Designing a minibinder for a Bifidobacterium NUDIX protein

The target is a NUDIX domain-containing protein from Bifidobacterium, or possibly one domain of it. The site considered here combines a stretch of beta sheet with neighboring helix and loop residues.

Target sequence: MGESKEVDYYHGVYGYIEDPTANKLLVVKKTKGAYKGKFDLPGGGQQAGETREDTLRREIREETGADLVEGNDYFISRATTEWTDDDQNPRTLVHTFEIARAVVGAADESVTSSDTDGCCYMAKIAMNPRNASPLVLEALGHFDAVDPDIAEKDA

The starting binder, 69 residues long: MSVEFPYSVRFEERGGKRVAILEARIVTHPSIPPNRLEVTPAEFDAMTFAELLAKFDAKVAENLEKIDR

Folding the sequences together gives this model.
């Protein structure tokens, strides 16, 4: 096997969406790519002519059926993930992501897209590196650390 | 968290208008001022990702220069 390092660069805009209790996140199940089989934040790449809000609205609707009510504060970061594609080739994803705290209407758990199959509000404490993308984990670290309703840290 | 990332953008109301505050997190040290840049929500929404990063990096570099005396 020769040296066939494939480095993919991808940028996307994603939503950090809590349920009313702030104990759960709306996540999607990835069916393709570096995060296949993991829970991820709803979102994706900007299309030509889209603002960030346009991208959020479109991707959230496509992946969860929910309508964006508003997007707010952003967290912008980067993760590098080594993975093996469906053809057994080693690949590297350099993923830059913009994550907005967002409010949405009702989600439809049965919605599928080209790279997601279903969504749900999943308990924040159930997420870990084995079942969740770097986006989920970094967003929890950033947004949940400033959540005024997290009482378990007061002990 | 990456050393080169992360950055944040938060929206605030000031005098009846919204501002977008770009903020870079660095190692907390009492002598280092917060790395902040204010733009309008329209400017933020219209900037490409590359332009946004350039503004962040320019402001961080400006603030780090101040600690060189």
């Amino acid at each position: 096997m020769g040296e066939s390092k494939e480095v993919d660069y991808y940028h996307g805009v994603y939503g950090y969406i809590e349920d009313p209790t702030a104990n759960k996140l709306l996540v999607v199940k990835k069916t393709k790519g570096a995060y296949k089989g993991k829970f991820d934040l709803p979102g994706g790449g900007q299309q030509a002519g889209e603002t960030r809000e346009d991208t959020l609205r479109r991707e959230i609707r496509e992946e969860t059926g929910a309508d964006l009510v508003e997007g707010n504060d952003y967290f912008i970061s980067r993760a590098t993930t080594e993975w093996t594609d469906d053809d057994q080739n080693p690949r590297t994803l350099v993923h830059t992501f913009e994550i907005a705290r967002a409010v949405v209407g009702a989600a439809d758990e049965s919605v599928t897209s080209s790279d997601t199959d279903g969504c749900c509000y999943m308990a924040k404490i159930a997420m870990n590196p084995r079942n969740a993308s770097p986006l989920v984990l970094e967003a929890l670290g950033h947004f949940d650390a400033v959540d005024p309703d997290i009482a378990e840290k007061d002990a | 968290m990456s050393v080169e990332f992360p950055y944040s953008v938060r929206f605030e109301e000031r005098g009846g208008k919204r501002v977008a505050i770009l903020e870079a997190r660095i190692v907390t040290h009492p002598s280092i001022p917060p790395n902040r840049l204010e733009v309008t929500p329209a400017e933020f929404d219209a900037m490409t990702f590359a332009e946004l990063l350039a503004k962040f990096d320019a402001k961080v570099a400006e603030n780090l220069e101040k600690i060189d005396r």

All structures and changes in binding described here are computed, and none has been checked by experiment. Each variant is made from the best design so far, called the working design, and compared with it.

The first variant carries E4A in a binder loop and D45Y in its first helix. The starting design cannot be placed reliably on the target, so neither original residue has known partners. Is this variant predicted to bind more weakly or more strongly? More weakly, most likely. Its placement is also uncertain, leaving no contacts to explain the loss.

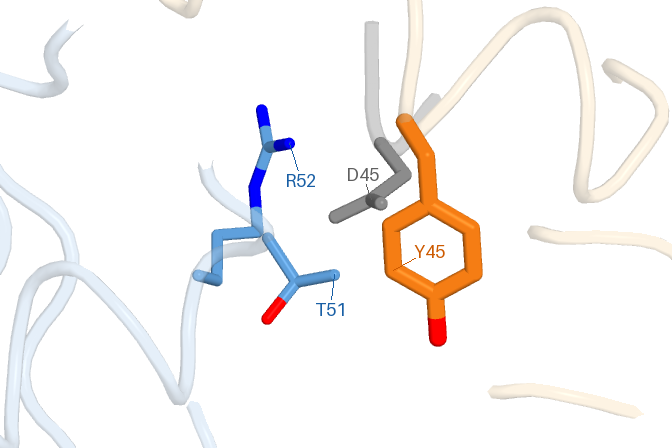
Binder mutation D45Y near target T51 and R52, with the old binder laid onto the new pose, the old side chain gray, the new one orange and target residues blue. The close-ups each come from a single predicted structure, whose polar contacts are dashed; only those that persist from model to model count as bonds in the text.

After F5H and R10Y in the first strand, together with D45R, how well is the binder expected to bind? Probably less well than before. There is still no dependable arrangement to interpret, and the starting sequence remains the working design.

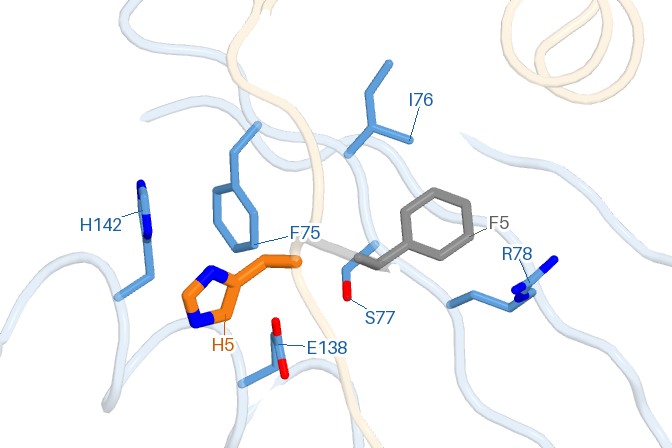
Binder mutation F5H with target F75, I76, S77, R78, E138 and H142.

P6A replaces a first-strand proline, and D45N turns an acid into an amide. Would this variant be expected to bind less well than the working design? No, it is predicted to bind far better, and both mutations are kept.

The binder now has a defined position. Its N45 rests against target T51 and hydrogen-bonds to it, makes a backbone-to-backbone hydrogen bond with R52, and also bonds to the backbone of E53. Asparagine's short amide may suit this spot where a target loop enters a helix. Binder A6 has no consistent partner, but removing proline restores a backbone NH and could favor the strand, so either mutation may contribute.

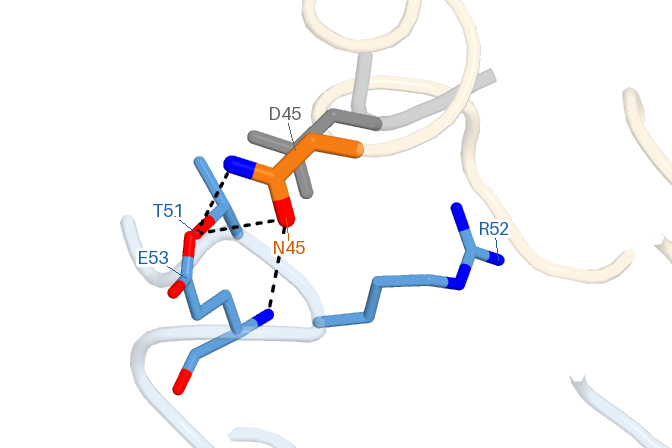
Binder mutation D45N with target T51, R52 and E53.

Binder F11 lies against target N72 and D73, with a backbone hydrogen bond to D73, while R25 in the second strand has no lasting contact. What are F11Y and R25I likely to do to binding? Likely diminish it greatly. Y11 keeps those contacts, but the binder shifts and its F56 leaves target I76. The added hydroxyl or the lost charge could be responsible.

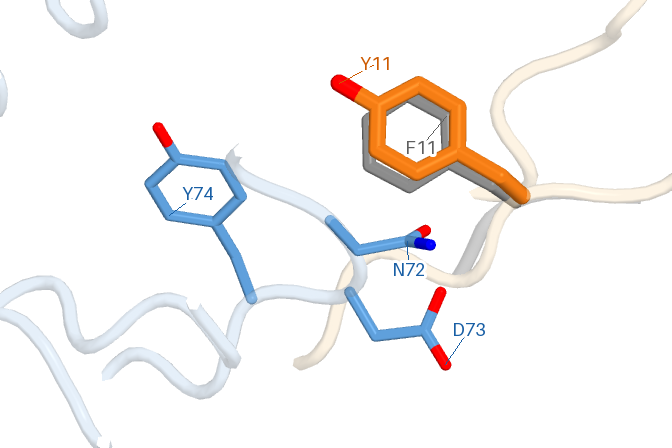
Binder mutation F11Y with target N72, D73 and Y74.

Neither A6 nor A50, in the binder's second helix, touches the target consistently. Would a variant with A6S and A50E be expected to bind more weakly or more strongly? More strongly, most likely, and it becomes the working design. S6 grazes target F75, E50 has no regular partner, and binder L52 now settles against target I76. The benefit may be indirect, through better seating of the second helix.

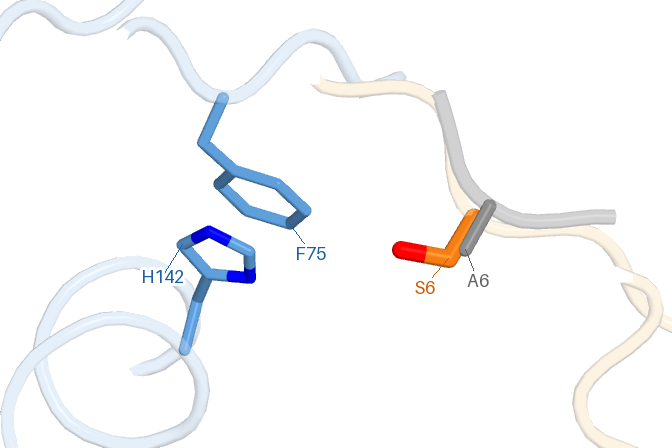
Binder mutation A6S with target F75 and H142.

Binder S8, in the first strand, brushes target Y74, F75, I76 and H142, while L37 in the third strand makes no persistent contact. After S8T and L37V, how well is the binder predicted to bind? Probably far less well. T8 loses touch with I76, as do binder L52 and F56, although Y7 now leans on it. Either newly beta-branched side chain might disturb how the sheet and helix meet the target.

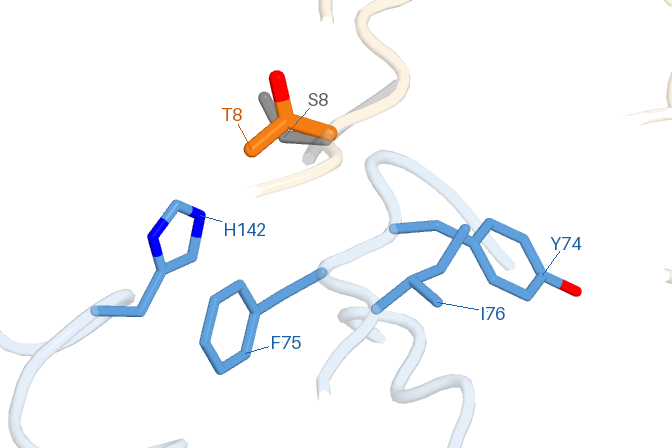
Binder mutation S8T with target Y74, F75, I76 and H142.

Beside S8, binder V9 pairs its backbone with target Y74 and lies against that residue, while R10 just reaches D73. Is a variant with S8E, V9G and R10M expected to bind less well? Yes, far less well in the prediction, and its placement becomes uncertain. Glycine removes valine's packing surface and tends to loosen strands, a plausible cause, though the charge changes may also matter.

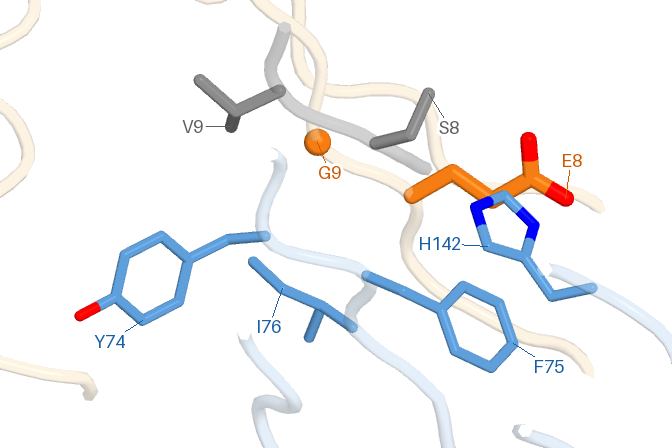
Binder mutations V9G and S8E with target Y74, F75, I76 and H142.

F11M replaces the binder ring beside target N72 and D73, and F56N replaces the second-helix ring on target I76. What are they likely to do to binding? Likely weaken it severely. M11 retains the N72 contact and backbone bond but no longer presses on D73. N56 loses I76, which binder Y7 now contacts. A small polar amide is probably a poor partner for isoleucine, although both losses may count.

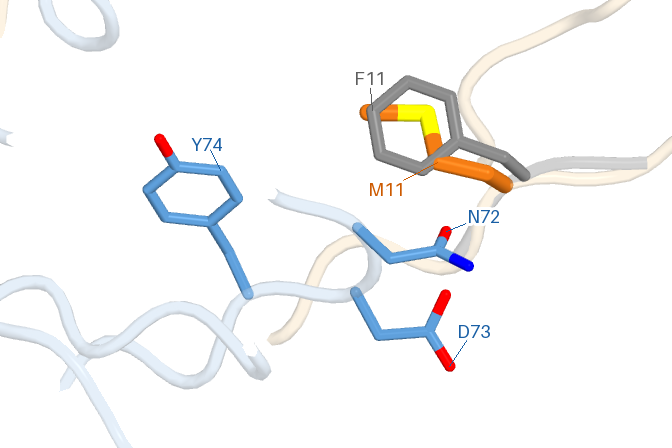
Binder mutation F11M with target N72, D73 and Y74.

Binder R10 and first-helix A46 lightly touch target D73 and R52, respectively. Would R10K with A46G make the predicted binding weaker or stronger? Probably neither; the two designs are roughly equal. K10 sits more closely against D73, and G46 still skims R52. Keeping a positive charge near the aspartate may explain the tolerance. The working design stays unchanged.

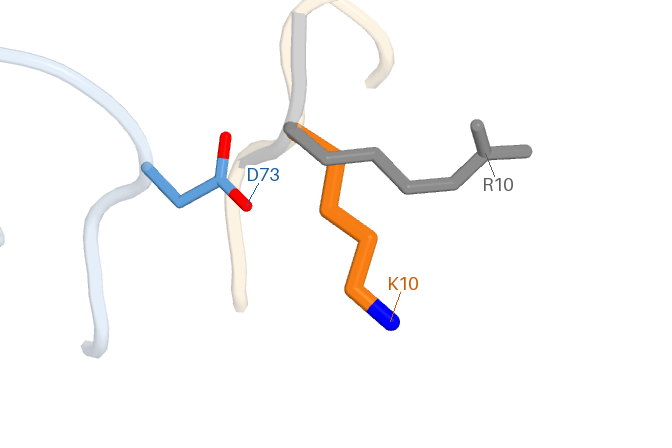
Binder mutation R10K with target D73.

Binder M47, in the loop between the helices, makes a backbone hydrogen bond to target R52, while F11 covers N72 and D73. After F11Q and M47L, how well is the binder expected to bind? Probably much less well. Both positions keep their backbone bonds, but Q11 loses the ring's packing, and binder N45 loses its hydrogen bond to target T51. Backbone bonding alone appears insufficient here.

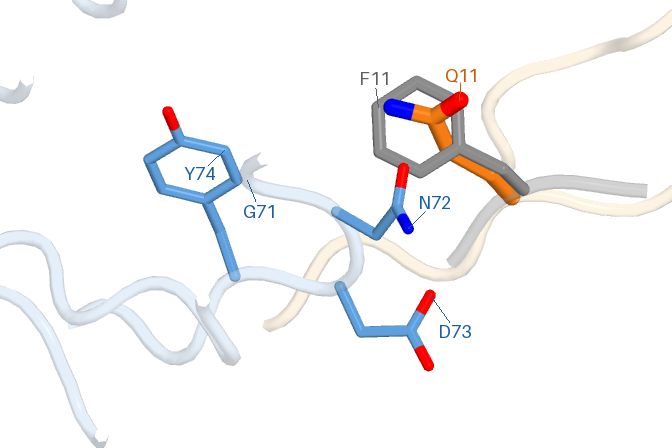
Binder mutation F11Q with target G71, N72, D73 and Y74.

S6Q and S8M lengthen two binder serines that make only light contact around target F75. Is this variant predicted to bind less well? Yes, weaker binding is expected. Q6 grazes target F75 and H142, and M8 rests on H142. Target I76 gains binder Y7 but loses L52, suggesting that the new contacts do not repay a looser hold by the second helix.

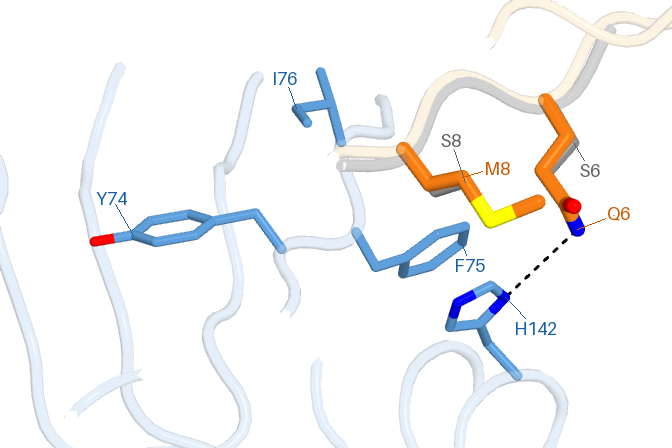
Binder mutations S8M and S6Q with target Y74, F75, I76 and H142.

Binder Y7 pairs its backbone with target I76, and S8 brushes that same strand and H142. What are Y7F and S8G likely to do to binding? Likely reduce it sharply. F7 keeps the pairing and adds packing against I76, while G8 only skims Y74. Binder F49 loses target E98, and F56 loses I76. A more flexible strand or the missing tyrosine hydroxyl may unsettle the second helix.

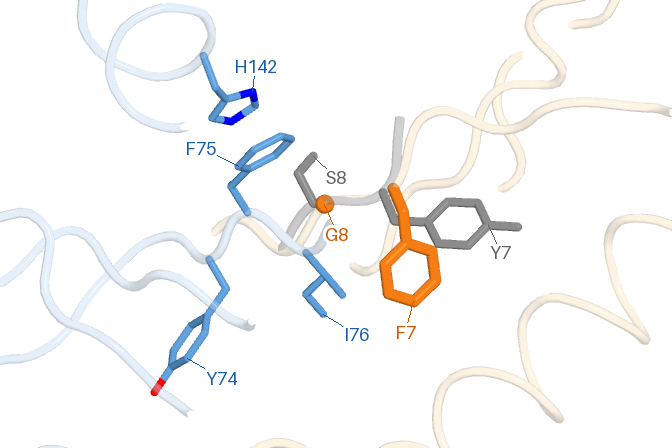
Binder mutations Y7F and S8G with target Y74, F75, I76 and H142.

Binder V9 and first-helix F44 both lie against target Y74, and F44 also meets R52 through packing and a backbone hydrogen bond. Is a variant with V9M and F44I predicted to bind more weakly or more strongly? Much more weakly, most likely.

M9 preserves valine's contacts, but I44 manages only a light touch on R52. Binder F11 moves from target D73 toward N72 and Y74, and N45 loses its bond to T51. Isoleucine probably cannot span the surface the ring covered, though the longer methionine may add strain.

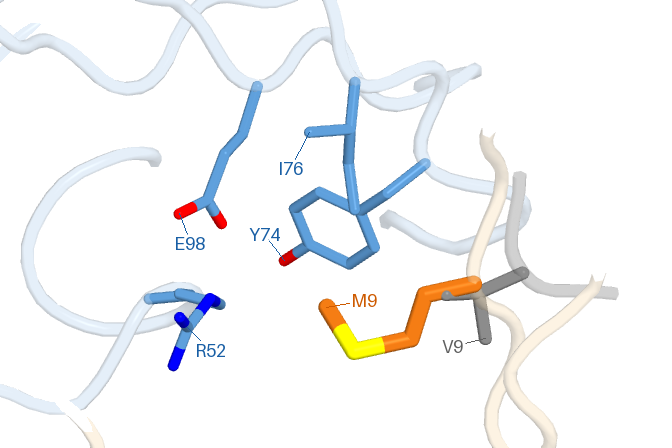
Binder mutation V9M with target R52, Y74, I76 and E98.

Binder S6 grazes target F75, while Y7 and L52 engage I76 by backbone pairing and packing, respectively. After S6W, Y7F and L52F, how well is the binder predicted to bind? Probably far less well. It can no longer be positioned with confidence. Crowding by the larger rings at 6 and 52 is possible, but there are no contacts to confirm it.

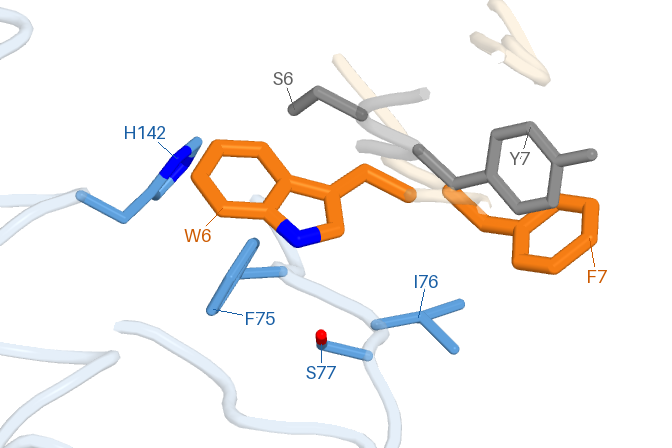
Binder mutations Y7F and S6W with target F75, I76, S77 and H142.

F11M again replaces the ring on target N72 and D73, now with M47F at the loop position bonded to R52. Would this variant be expected to bind less well? Yes, a large loss is predicted. Both backbone bonds survive and binder Y7 gains packing on I76, but M11 again gives up packing against D73. With F56 intact, suspicion falls on position 11, although M47F could carry its own cost.

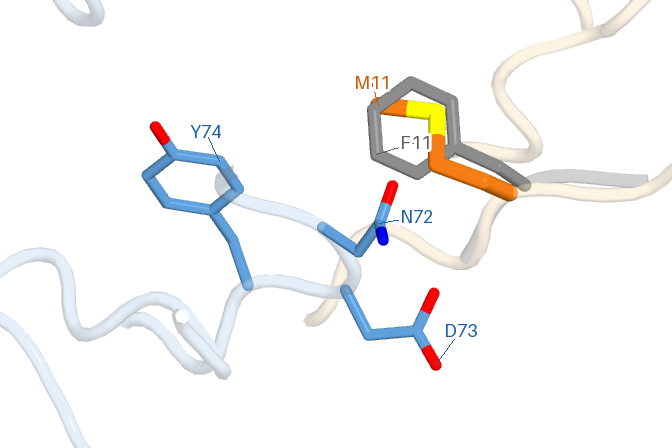
Binder mutation F11M with target N72, D73 and Y74.

Binder F49, in the second helix, nestles among target H11, I76, T96 and E98, while V9 and F44 share Y74. What are V9Y, F44K and F49Y likely to do to binding? Likely diminish it greatly. No reliable placement remains. Lysine near target R52 could be repelled, and either tyrosine could crowd its surroundings, but these effects cannot be separated.

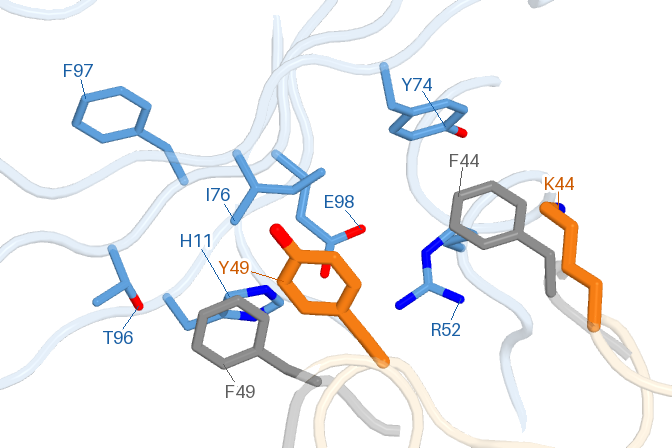
Binder mutations F49Y and F44K, with the variant laid onto the earlier design's pose, beside target H11, R52, Y74, I76, T96, F97 and E98.

Binder E38, in the third strand, has no regular target partner. Loop residue T48 skims target R52, and second-helix L53 skims I76. Would a variant with E38Q, T48S and L53M be expected to bind more weakly or more strongly? More strongly, most likely, and all three are carried forward. Contacts at these positions are essentially unchanged and do not explain the gain.

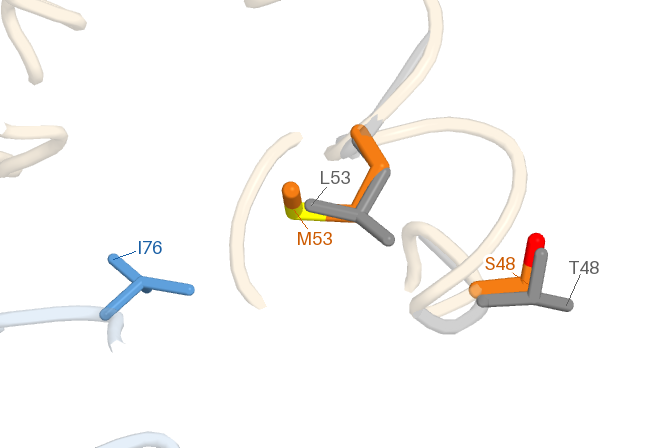
Binder mutations T48S and L53M with target I76.

Binder N45 hydrogen-bonds with target T51, R52 and E53, and L52 rests on I76. After N45Q and L52Y, how well is the binder expected to bind? Probably far less well. Q45 loses those bonds and merely brushes the same residues and Y74. Y52 stays on I76, where binder Y7 arrives and F56 departs. Glutamine's extra methylene probably misplaces the amide, while tyrosine may displace F56.

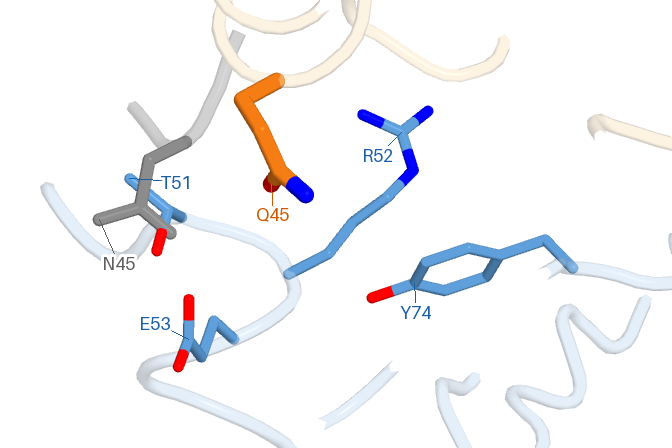
Binder mutation N45Q with target T51, R52, E53 and Y74.

The best design overall carries P6S (by way of alanine), E38Q, D45N, T48S, A50E and L53M. It has a confidently modelled interface and is predicted to bind far better than the start.

Its sequence: MSVEFSYSVRFEERGGKRVAILEARIVTHPSIPPNRLQVTPAEFNAMSFEELMAKFDAKVAENLEKIDR

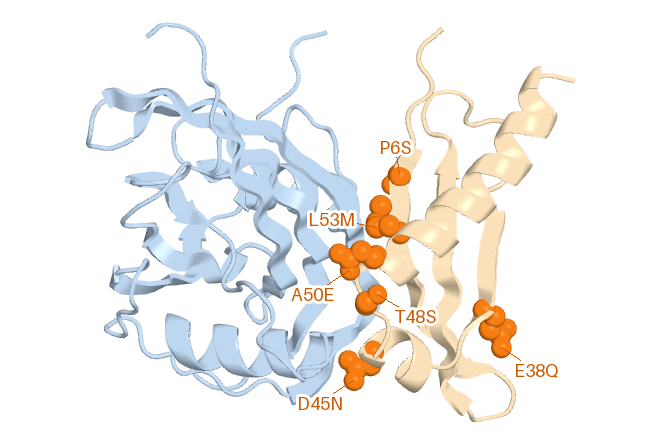
The whole final complex, with the target pale blue, the binder pale orange and side chains that differ from the start as orange spheres.

The predictions favor a binder that pairs a strand with the target's sheet and supports it with helices. Binder Y7 and V9 supply backbone pairing to target I76 and Y74. Position 10 accepts arginine or lysine beside target D73, and position 11 appears to prefer phenylalanine over tyrosine, methionine or glutamine against N72 and D73.

Around target T51, R52 and E53, the favored arrangement is a short amide at binder position 45, a phenylalanine at 44 bridging R52 and Y74, and a backbone bond from 47. The second helix does best with hydrophobic side chains: F49 against target H11, T96 and E98, and L52 and F56 against I76.

The predictions discourage glycine in the pairing strand, replacing S8, lengthening N45, and trading the second helix's hold on target I76 for packing from position 7. Because every variant combines mutations, these preferences for individual positions remain inferences.